Worked Questions on a Minibinder for Treponema Dihydrofolate Reductase

The target is dihydrofolate reductase from Treponema, an enzyme that makes the tetrahydrofolate cells need for building nucleotides. The chain considered here may be one domain of it.

Target sequence: MIALIAARSKNNVIGKNGRLPWNIPEDLKRFKKLTDGNTVIMGRKTFEDIGAPLVNRFNIVLSRTKKIKTENCITAENFSEALKKAASSDVFIIGGEAVFREALPIVDIMYITEIDAEYSGDTYFPQFELTEFERTEGHKIDTPVPYRYVTYIKKIKIL

The binder is a 63-residue minibinder built from helices.

Starting binder sequence: SATEAANRFFLRHLRRLKRELKKAKGDKEKEKEIEEKIENAFLFFAVVLDEENAEKLKKLLEQ

In silico complex, binder last:
Amino acid sequence: MIALIAARSKNNVIGKNGRLPWNIPEDLKRFKKLTDGNTVIMGRKTFEDIGAPLVNRFNIVLSRTKKIKTENCITAENFSEALKKAASSDVFIIGGEAVFREALPIVDIMYITEIDAEYSGDTYFPQFELTEFERTEGHKIDTPVPYRYVTYIKKIKIL
Amino acid sequence: SATEAANRFFLRHLRRLKRELKKAKGDKEKEKEIEEKIENAFLFFAVVLDEENAEKLKKLLEQ
């Protein structure tokens, strides 16, 4: 299963200067819980912004120039190669903007934290066709920043 | 180990950010941006990577 996991503001921001503009520790805990024990795919800039491979996950960093080969972290030149090298049946695409854009046509599910506030930023979640997904939203969590967990499940095409 | 490797990567990352903060001395807006980057990195590391070692690294950087 190919999953995407992201958090975005009301105005579709996902980052500013290599960081999240908000501070929601419970969302980071959810990110860990969902991705633990699985393969994660990320862009080089996202890897550099995080600053380390994610422990207890198999990390694939998309880069044509950088080479990483450690026990739990490798590079792949493109998305197709990354999917072939995945070490688990579930794969989580964790960003950034360009990688999300490339992943949208092939994802089965998107776990998106939707923050009910506007933020200034320099990276955005890509536009996507809402009618291709079934949207299920959780209850609103009001403090300290209002947000909710939203799941987008790709509709099965019946021929 | 994968944890020791991640800690070495993360320490290098923090040292890089700390050097950027020194270079930004006198530019209060840039200083604030880099300080927020450091805080965000610690939160991510503590929650997602290694809670026990994140606190130790935070203390080392404050010295």

Its second helix begins with a stretch rich in glutamate and lysine and runs on into a greasy stretch, A41 to L49, with two neighbouring phenylalanines, F44 and F45. How does it sit on the target? The model gives no confident answer, so there are no starting contacts to list. Every structure here is computed, and every change in binding is a structure prediction model's judgement of the interface, not a laboratory measurement. Each mutant below is compared with the parent sequence, meaning the best design reached so far.

What is E33Q likely to do to binding? Likely diminish it. E33 lies in the charged part of helix 2, and the mutation swaps its negative charge for a neutral amide of similar size. Neither the parent sequence nor the mutant has a confident placement, so no contact accounts for the drop. The loss of charge may matter, but that is only an inference. The parent sequence keeps E33.

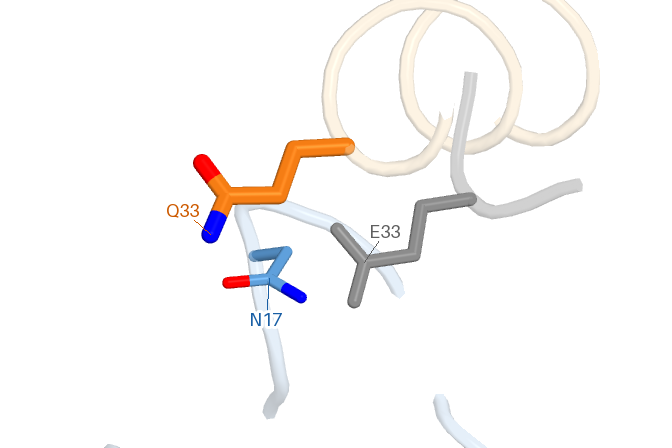
Close-up of E33Q near target residue N17, with the old side chain gray, the new one orange and the target blue. In every panel, a dashed line is a polar contact in that particular model; the text follows the consensus of the predictions, so the two can differ.

Is binding better after F44M, or not? Not; it is predicted to be worse. F44 is in the greasy stretch of helix 2, and methionine keeps the position nonpolar while giving up the aromatic ring. Again neither version is placed confidently, so the contacts cannot say why. The ring itself may be worth something here. F44 stays.

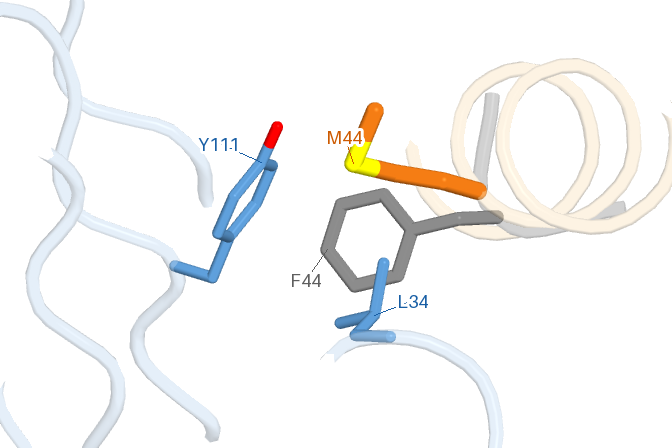
Close-up of F44M, with the old binder laid onto the new pose and target residues L34 and Y111 drawn.

Summarise the binding consequence of the E36L mutant for the target. Greatly enhanced binding, by the model's estimate. Position 36 is in helix 2, one turn after E33. As glutamate it has no dependable contact, because the parent sequence has no confident pose. As leucine it rests against the target's R19, in a complex the model now places with confidence. An acid might seem the natural partner for an arginine, yet the prediction suggests that an uncharged, nonpolar side chain suits this spot better. E36L is carried forward into the parent sequence.

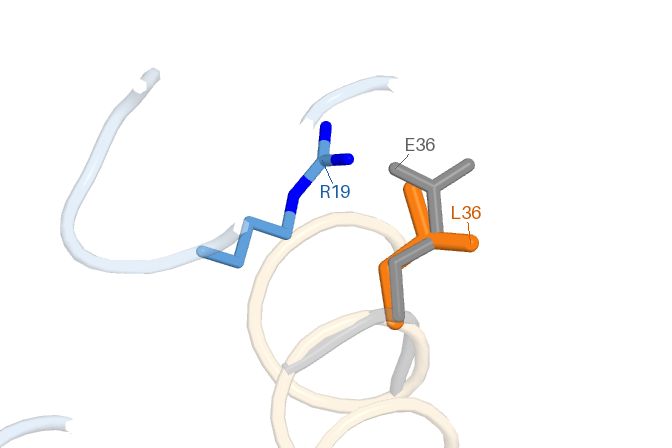
Close-up of E36L beside target residue R19.

What is L43E likely to do to binding? Likely diminish it, and by a lot. In the parent sequence L43, in the middle of helix 2, nestles against the target's P25 and L28. With glutamate there, the confident pose is gone, and those contacts with it. The probable reason is polarity: a charged side chain is a poor match for a proline and a leucine. L43 is kept.

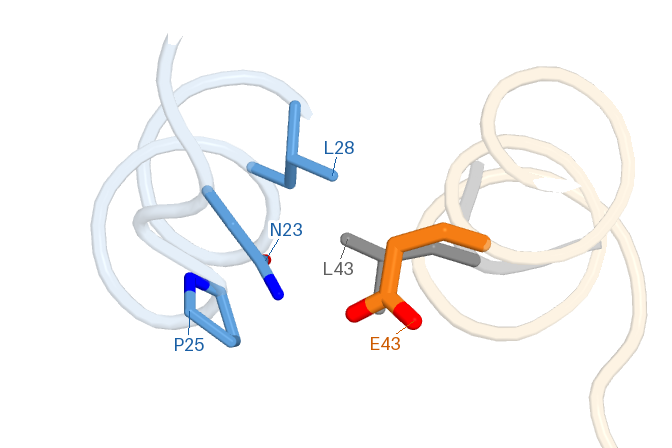
Close-up of L43E with target residues N23, P25 and L28.

Is binding better after F44K, or not? Not; the model calls it far worse. F44 now has a defined role, its ring touching L28, F31, I50 and L54 of the target. Lysine leaves no confident pose at all. Putting a positive charge among four nonpolar residues is the likely fault. The parent sequence is unchanged.

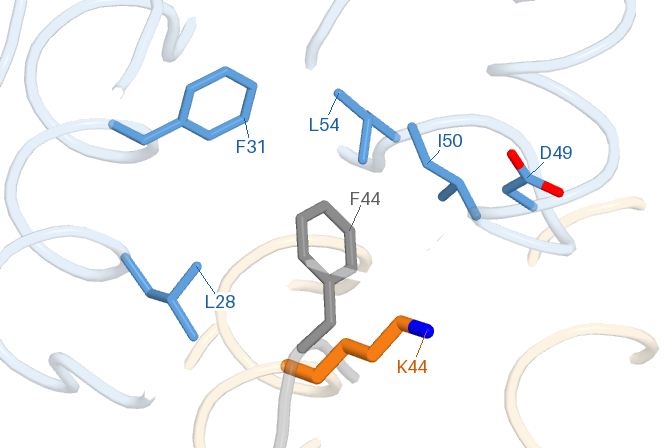
Close-up of F44K with target residues L28, F31, D49, I50 and L54.

Summarise the binding consequence of the V48N mutant for the target. Reduced binding is predicted. V48, further along helix 2, touches the target's L28 and F31, and its backbone hydrogen-bonds to R57. Asparagine keeps that backbone bond and the contact with F31, and adds a side-chain hydrogen bond to R57, but it loses L28. The gain apparently does not pay for the loss, perhaps because a polar side chain fits poorly beside nonpolar neighbours. V48 remains.

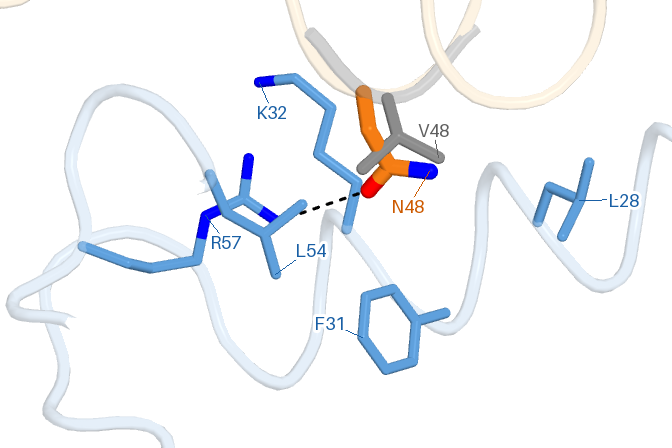
Close-up of V48N with target residues L28, F31, K32, L54 and R57.

What is L49K likely to do to binding? Likely diminish it severely. L49, near the end of helix 2, leans on the target's L54. Once it is lysine, the model no longer finds a confident pose. A long, charged side chain seems unwelcome at this position. L49 stays for now.

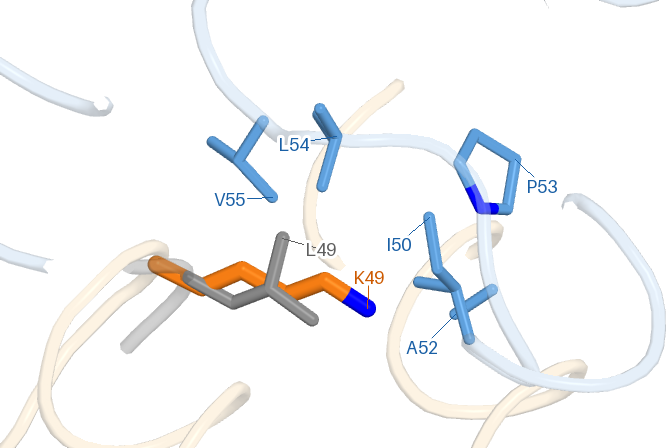
Close-up of L49K with target residues I50, A52, P53, L54 and V55.

Is binding better after L43F, or not? Not; it is predicted to be far worse. The parent sequence's L43 sits against P25 and L28, and phenylalanine, though just as nonpolar, costs the complex its confident pose. Since greasiness is preserved, size is the likelier problem: the bulky ring may not fit. L43 is retained.

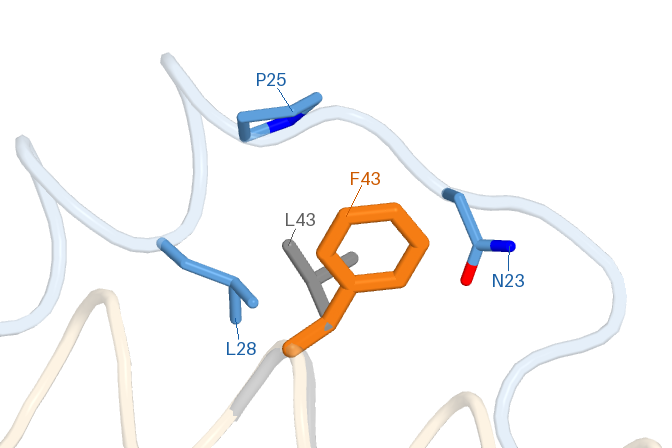
Close-up of L43F with target residues N23, P25 and L28.

Summarise the binding consequence of the L49N mutant for the target. Enhanced binding, according to the model. Where L49 only touched L54, N49 contacts both L54 and V55, and its side chain hydrogen-bonds to the backbone of P53 and V55. Other binder residues shift too: F10 now meets G51, H13 hydrogen-bonds to the backbone of D49, and F45 meets A52, while K37 gives up N17. A short, neutral, polar side chain seems able to use the target's exposed backbone here, which may be why it succeeds where lysine does not. L49N joins the parent sequence.

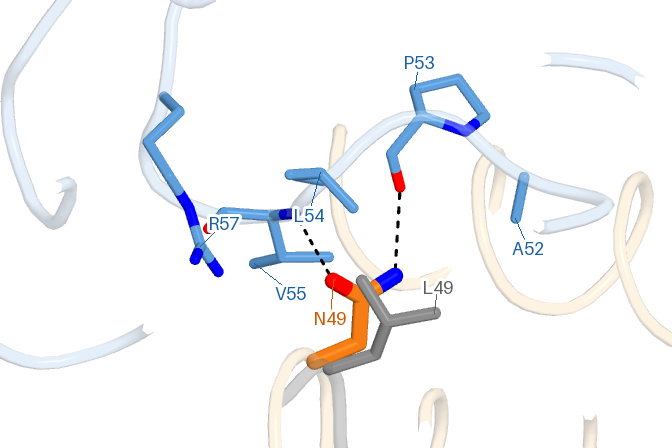
Close-up of L49N with target residues A52, P53, L54, V55 and R57.

What is L43E likely to do to binding, now that the parent sequence carries N49? Likely diminish it, again by a lot. L43 touches the target's L28 in this parent sequence, and glutamate once more leaves no confident pose. The same explanation serves: a charge is probably a bad partner for a nonpolar surface, and the mutation at 49 does not rescue it. L43 stays.

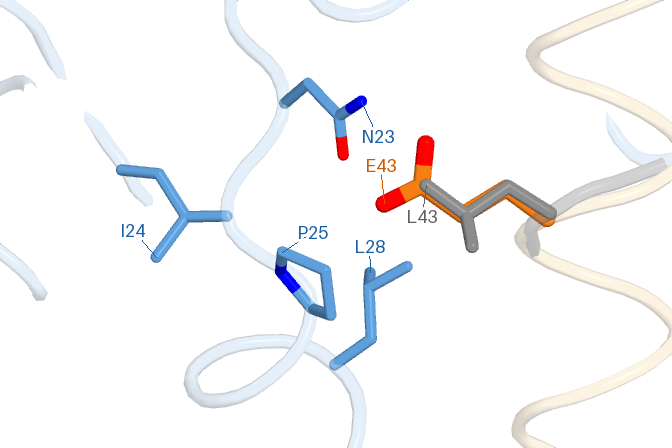
Close-up of L43E, with the mutant laid onto the earlier design's pose and target residues N23, I24, P25 and L28 drawn.

Is binding better after L36A, or not? Not better; the prediction is about level. Both L36 and the smaller A36 rest against the target's R19, and H13 picks up a contact with D49 in the mutant. This bears on the earlier E36L result: since alanine does about as well, leucine's size is probably not what counts, and the absence of glutamate's charge may matter more. The mutation is not carried forward, so L36 stays.

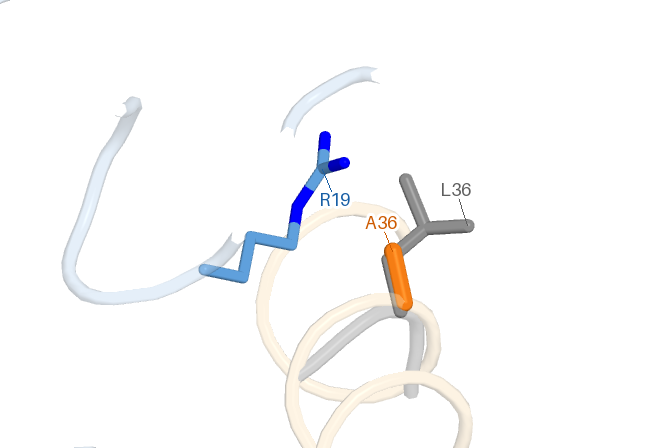
Close-up of L36A beside target residue R19.

Summarise the binding consequence of the N53Q mutant for the target. Enhanced binding is predicted. Yet position 53, in helix 3, has no lasting contact with the target as either asparagine or glutamine. The one recorded change elsewhere is a loss, F44 no longer touching F31. The contacts therefore do not explain the gain, and it is best taken as an unexplained prediction. N53Q is carried forward all the same.

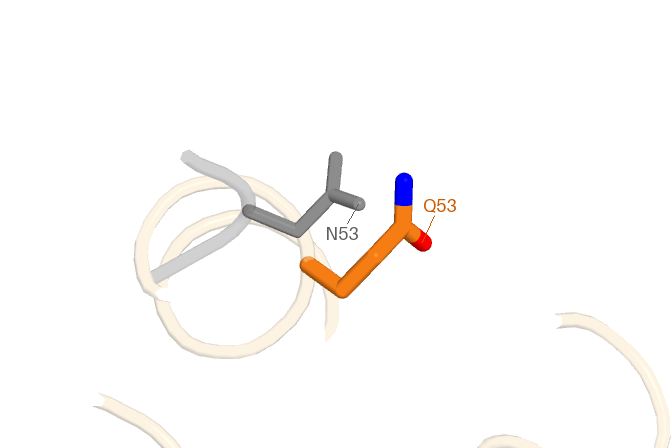
Close-up of N53Q, where no target residue is near enough to be drawn.

What is K37L likely to do to binding? Likely nothing much. K37, in helix 2 next to L36, touches the target's N17. Leucine touches G18 and R19 instead. One set of modest contacts replaces another, and the model sees no clear preference between a charged and a nonpolar side chain here. The parent sequence keeps K37.

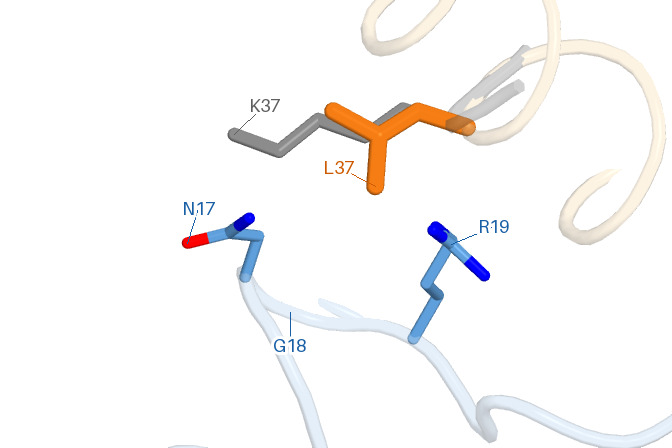
Close-up of K37L with target residues N17, G18 and R19.

Is binding better after L43M, or not? Not better; it is predicted to be about unchanged. L43 rests on the target's L28, while M43 rests on P25. Methionine is nonpolar and not far from leucine in size, which probably explains why it is tolerated where glutamate and phenylalanine are not. L43 remains in place.

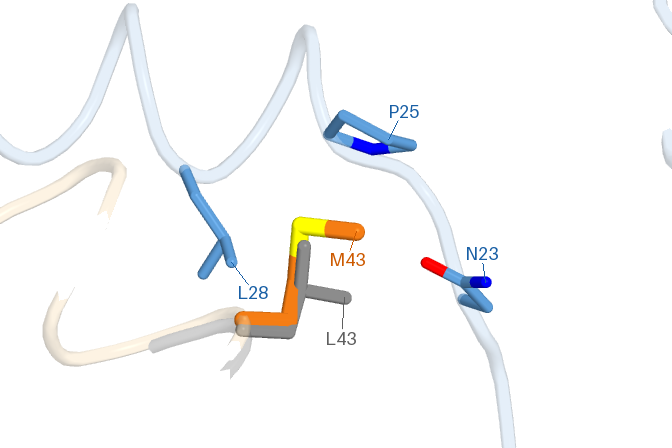
Close-up of L43M with target residues N23, P25 and L28.

Summarise the binding consequence of the V48W mutant for the target. Reduced binding, in the model's view, despite a longer list of contacts. V48 touches F31 and L54, with its backbone hydrogen-bonded to R57. W48 keeps all of that, adds L28 and I50, and hydrogen-bonds to the backbone of L28. Around it, F44 gains L20 but loses L54, N49 loses L54, and F10 loses G51. The large side chain may be claiming space at its neighbours' expense. V48 is kept.

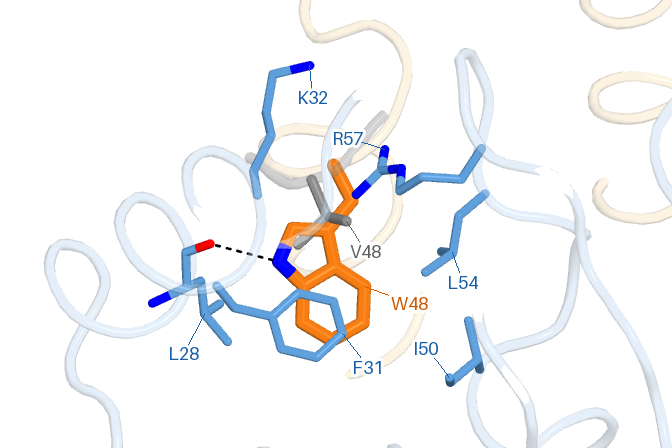
Close-up of V48W with target residues L28, F31, K32, I50, L54 and R57.

What is F10L likely to do to binding? Likely diminish it. F10 is in helix 1, where it touches the target's G51 and A52 and shares a backbone-to-backbone hydrogen bond with G51. Leucine loses that bond and makes only slight contact with the two residues, and V48 lets go of L54. The smaller side chain probably covers this patch less well. F10 stays.

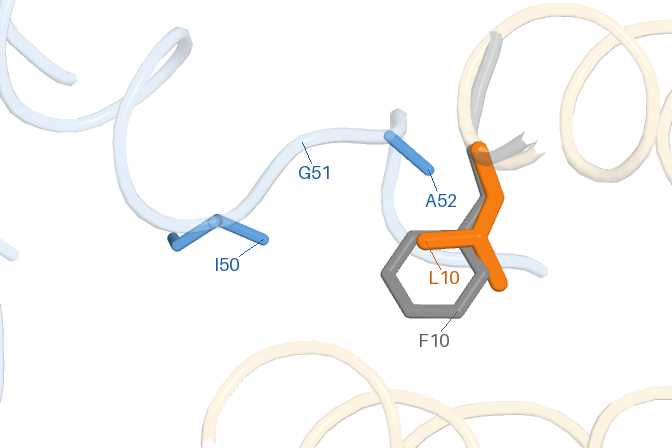
Close-up of F10L with target residues I50, G51 and A52.

Is binding better after L43V, or not? Not better; the predicted binding is about the same. L43 rests on L28, whereas V43 makes only light contact with N23 and L28. Valine is smaller but still nonpolar, and that seems to be enough. The mutation brings no gain, so L43 holds its place.

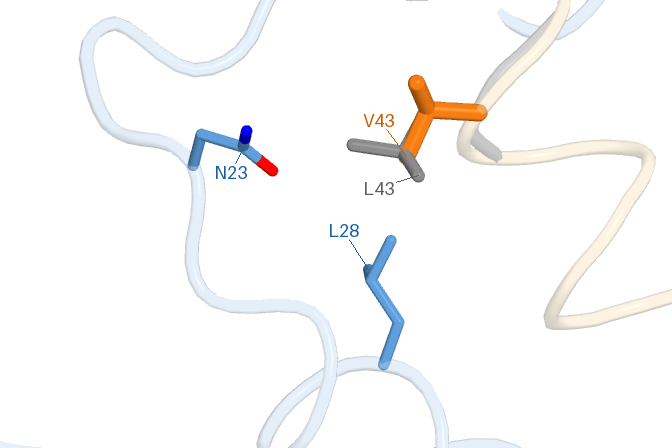
Close-up of L43V with target residues N23 and L28.

Summarise the binding consequence of the V48F mutant for the target. Reduced binding is expected. F48 keeps F31 and L54 and adds K32 and R57, but the backbone hydrogen bond to R57 disappears. Elsewhere L43 gains P25, F44 gains L20, and the backbone of V47 hydrogen-bonds to K32, while F10 loses its contacts with G51 and A52, including the backbone bond. As with tryptophan, the likely trouble is bulk, which adds contacts locally and upsets others. V48 remains.

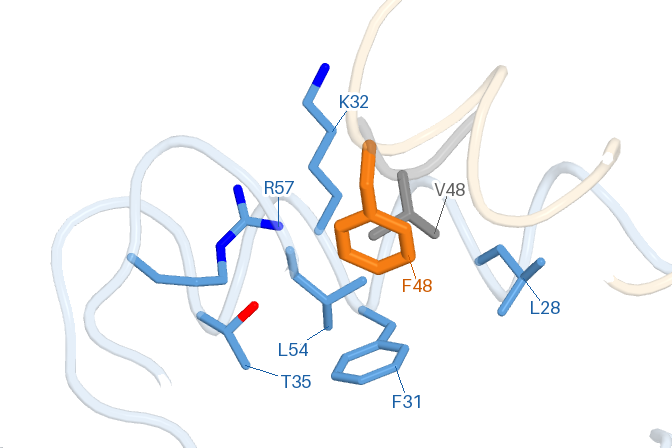
Close-up of V48F with target residues L28, F31, K32, T35, L54 and R57.

What is F45A likely to do to binding? Likely diminish it greatly. F45, beside F44 in helix 2, presses on the target's A52. Alanine has no steady contact there. F10 also loses its backbone hydrogen bond with G51, and H13 its bond to the backbone of E48, while the backbone of N49 gains one to K32. Removing a large aromatic side chain probably leaves a gap that this new bond does not make up for. F45 is kept.

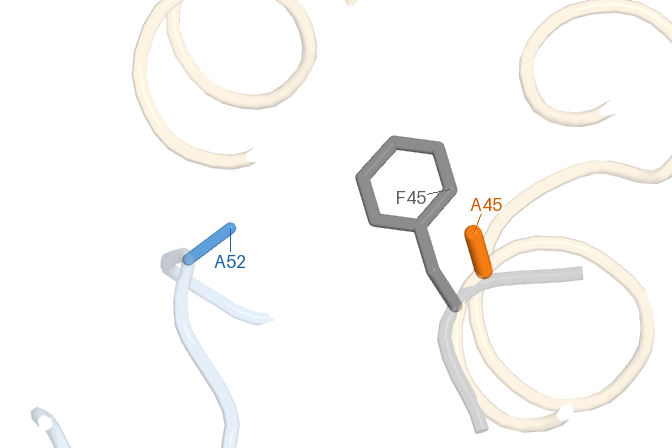
Close-up of F45A beside target residue A52.

The best design is therefore the starting sequence with E36L + L49N + N53Q, and its predicted binding is far better than the start's.

Final binder sequence: SATEAANRFFLRHLRRLKRELKKAKGDKEKEKEIELKIENAFLFFAVVNDEEQAEKLKKLLEQ

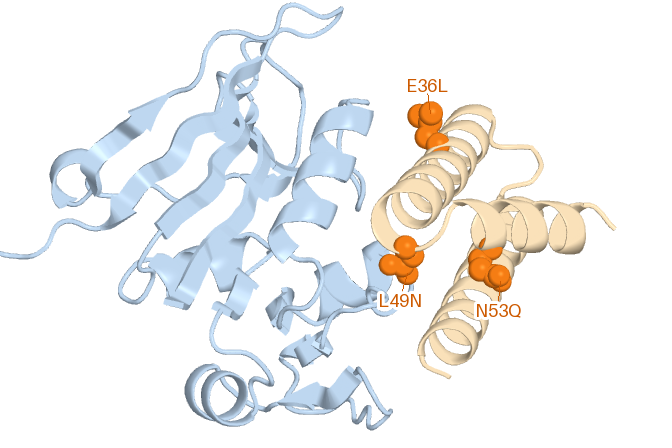
The whole final complex, with the target pale blue, the binder pale orange and the side chains that differ from the start shown as orange spheres.

What, then, does this target want from a binder? The predictions favor a nonpolar face on helix 2, set against the target's L28, F31, I50 and L54. Position 43 wants a nonpolar side chain of moderate size: leucine, methionine and valine score alike, while glutamate and phenylalanine fare far worse. Position 44 favors phenylalanine over lysine, and apparently over methionine, though that comparison was made before any confident pose existed. Position 45 needs its large aromatic side chain against A52, at least when the alternative is alanine. Position 48 favors compact, nonpolar valine over asparagine, phenylalanine and tryptophan, a reminder that more contacts need not mean better predicted binding.

Near the target's P53 and V55, position 49 favors asparagine, which can hydrogen-bond to their backbone, over leucine, and lysine is best avoided. On helix 1, F10 is preferred to leucine beside G51 and A52. Around R19, position 36 does better uncharged, with leucine and alanine about equal, and position 37 accepts lysine or leucine. In the final model E33 forms a salt bridge with R19 and a hydrogen bond to N17, which fits the predicted cost of E33Q, although that mutant too was judged without a confident pose. Glutamine at position 53 is favored for reasons the contacts do not show, so it offers no general rule.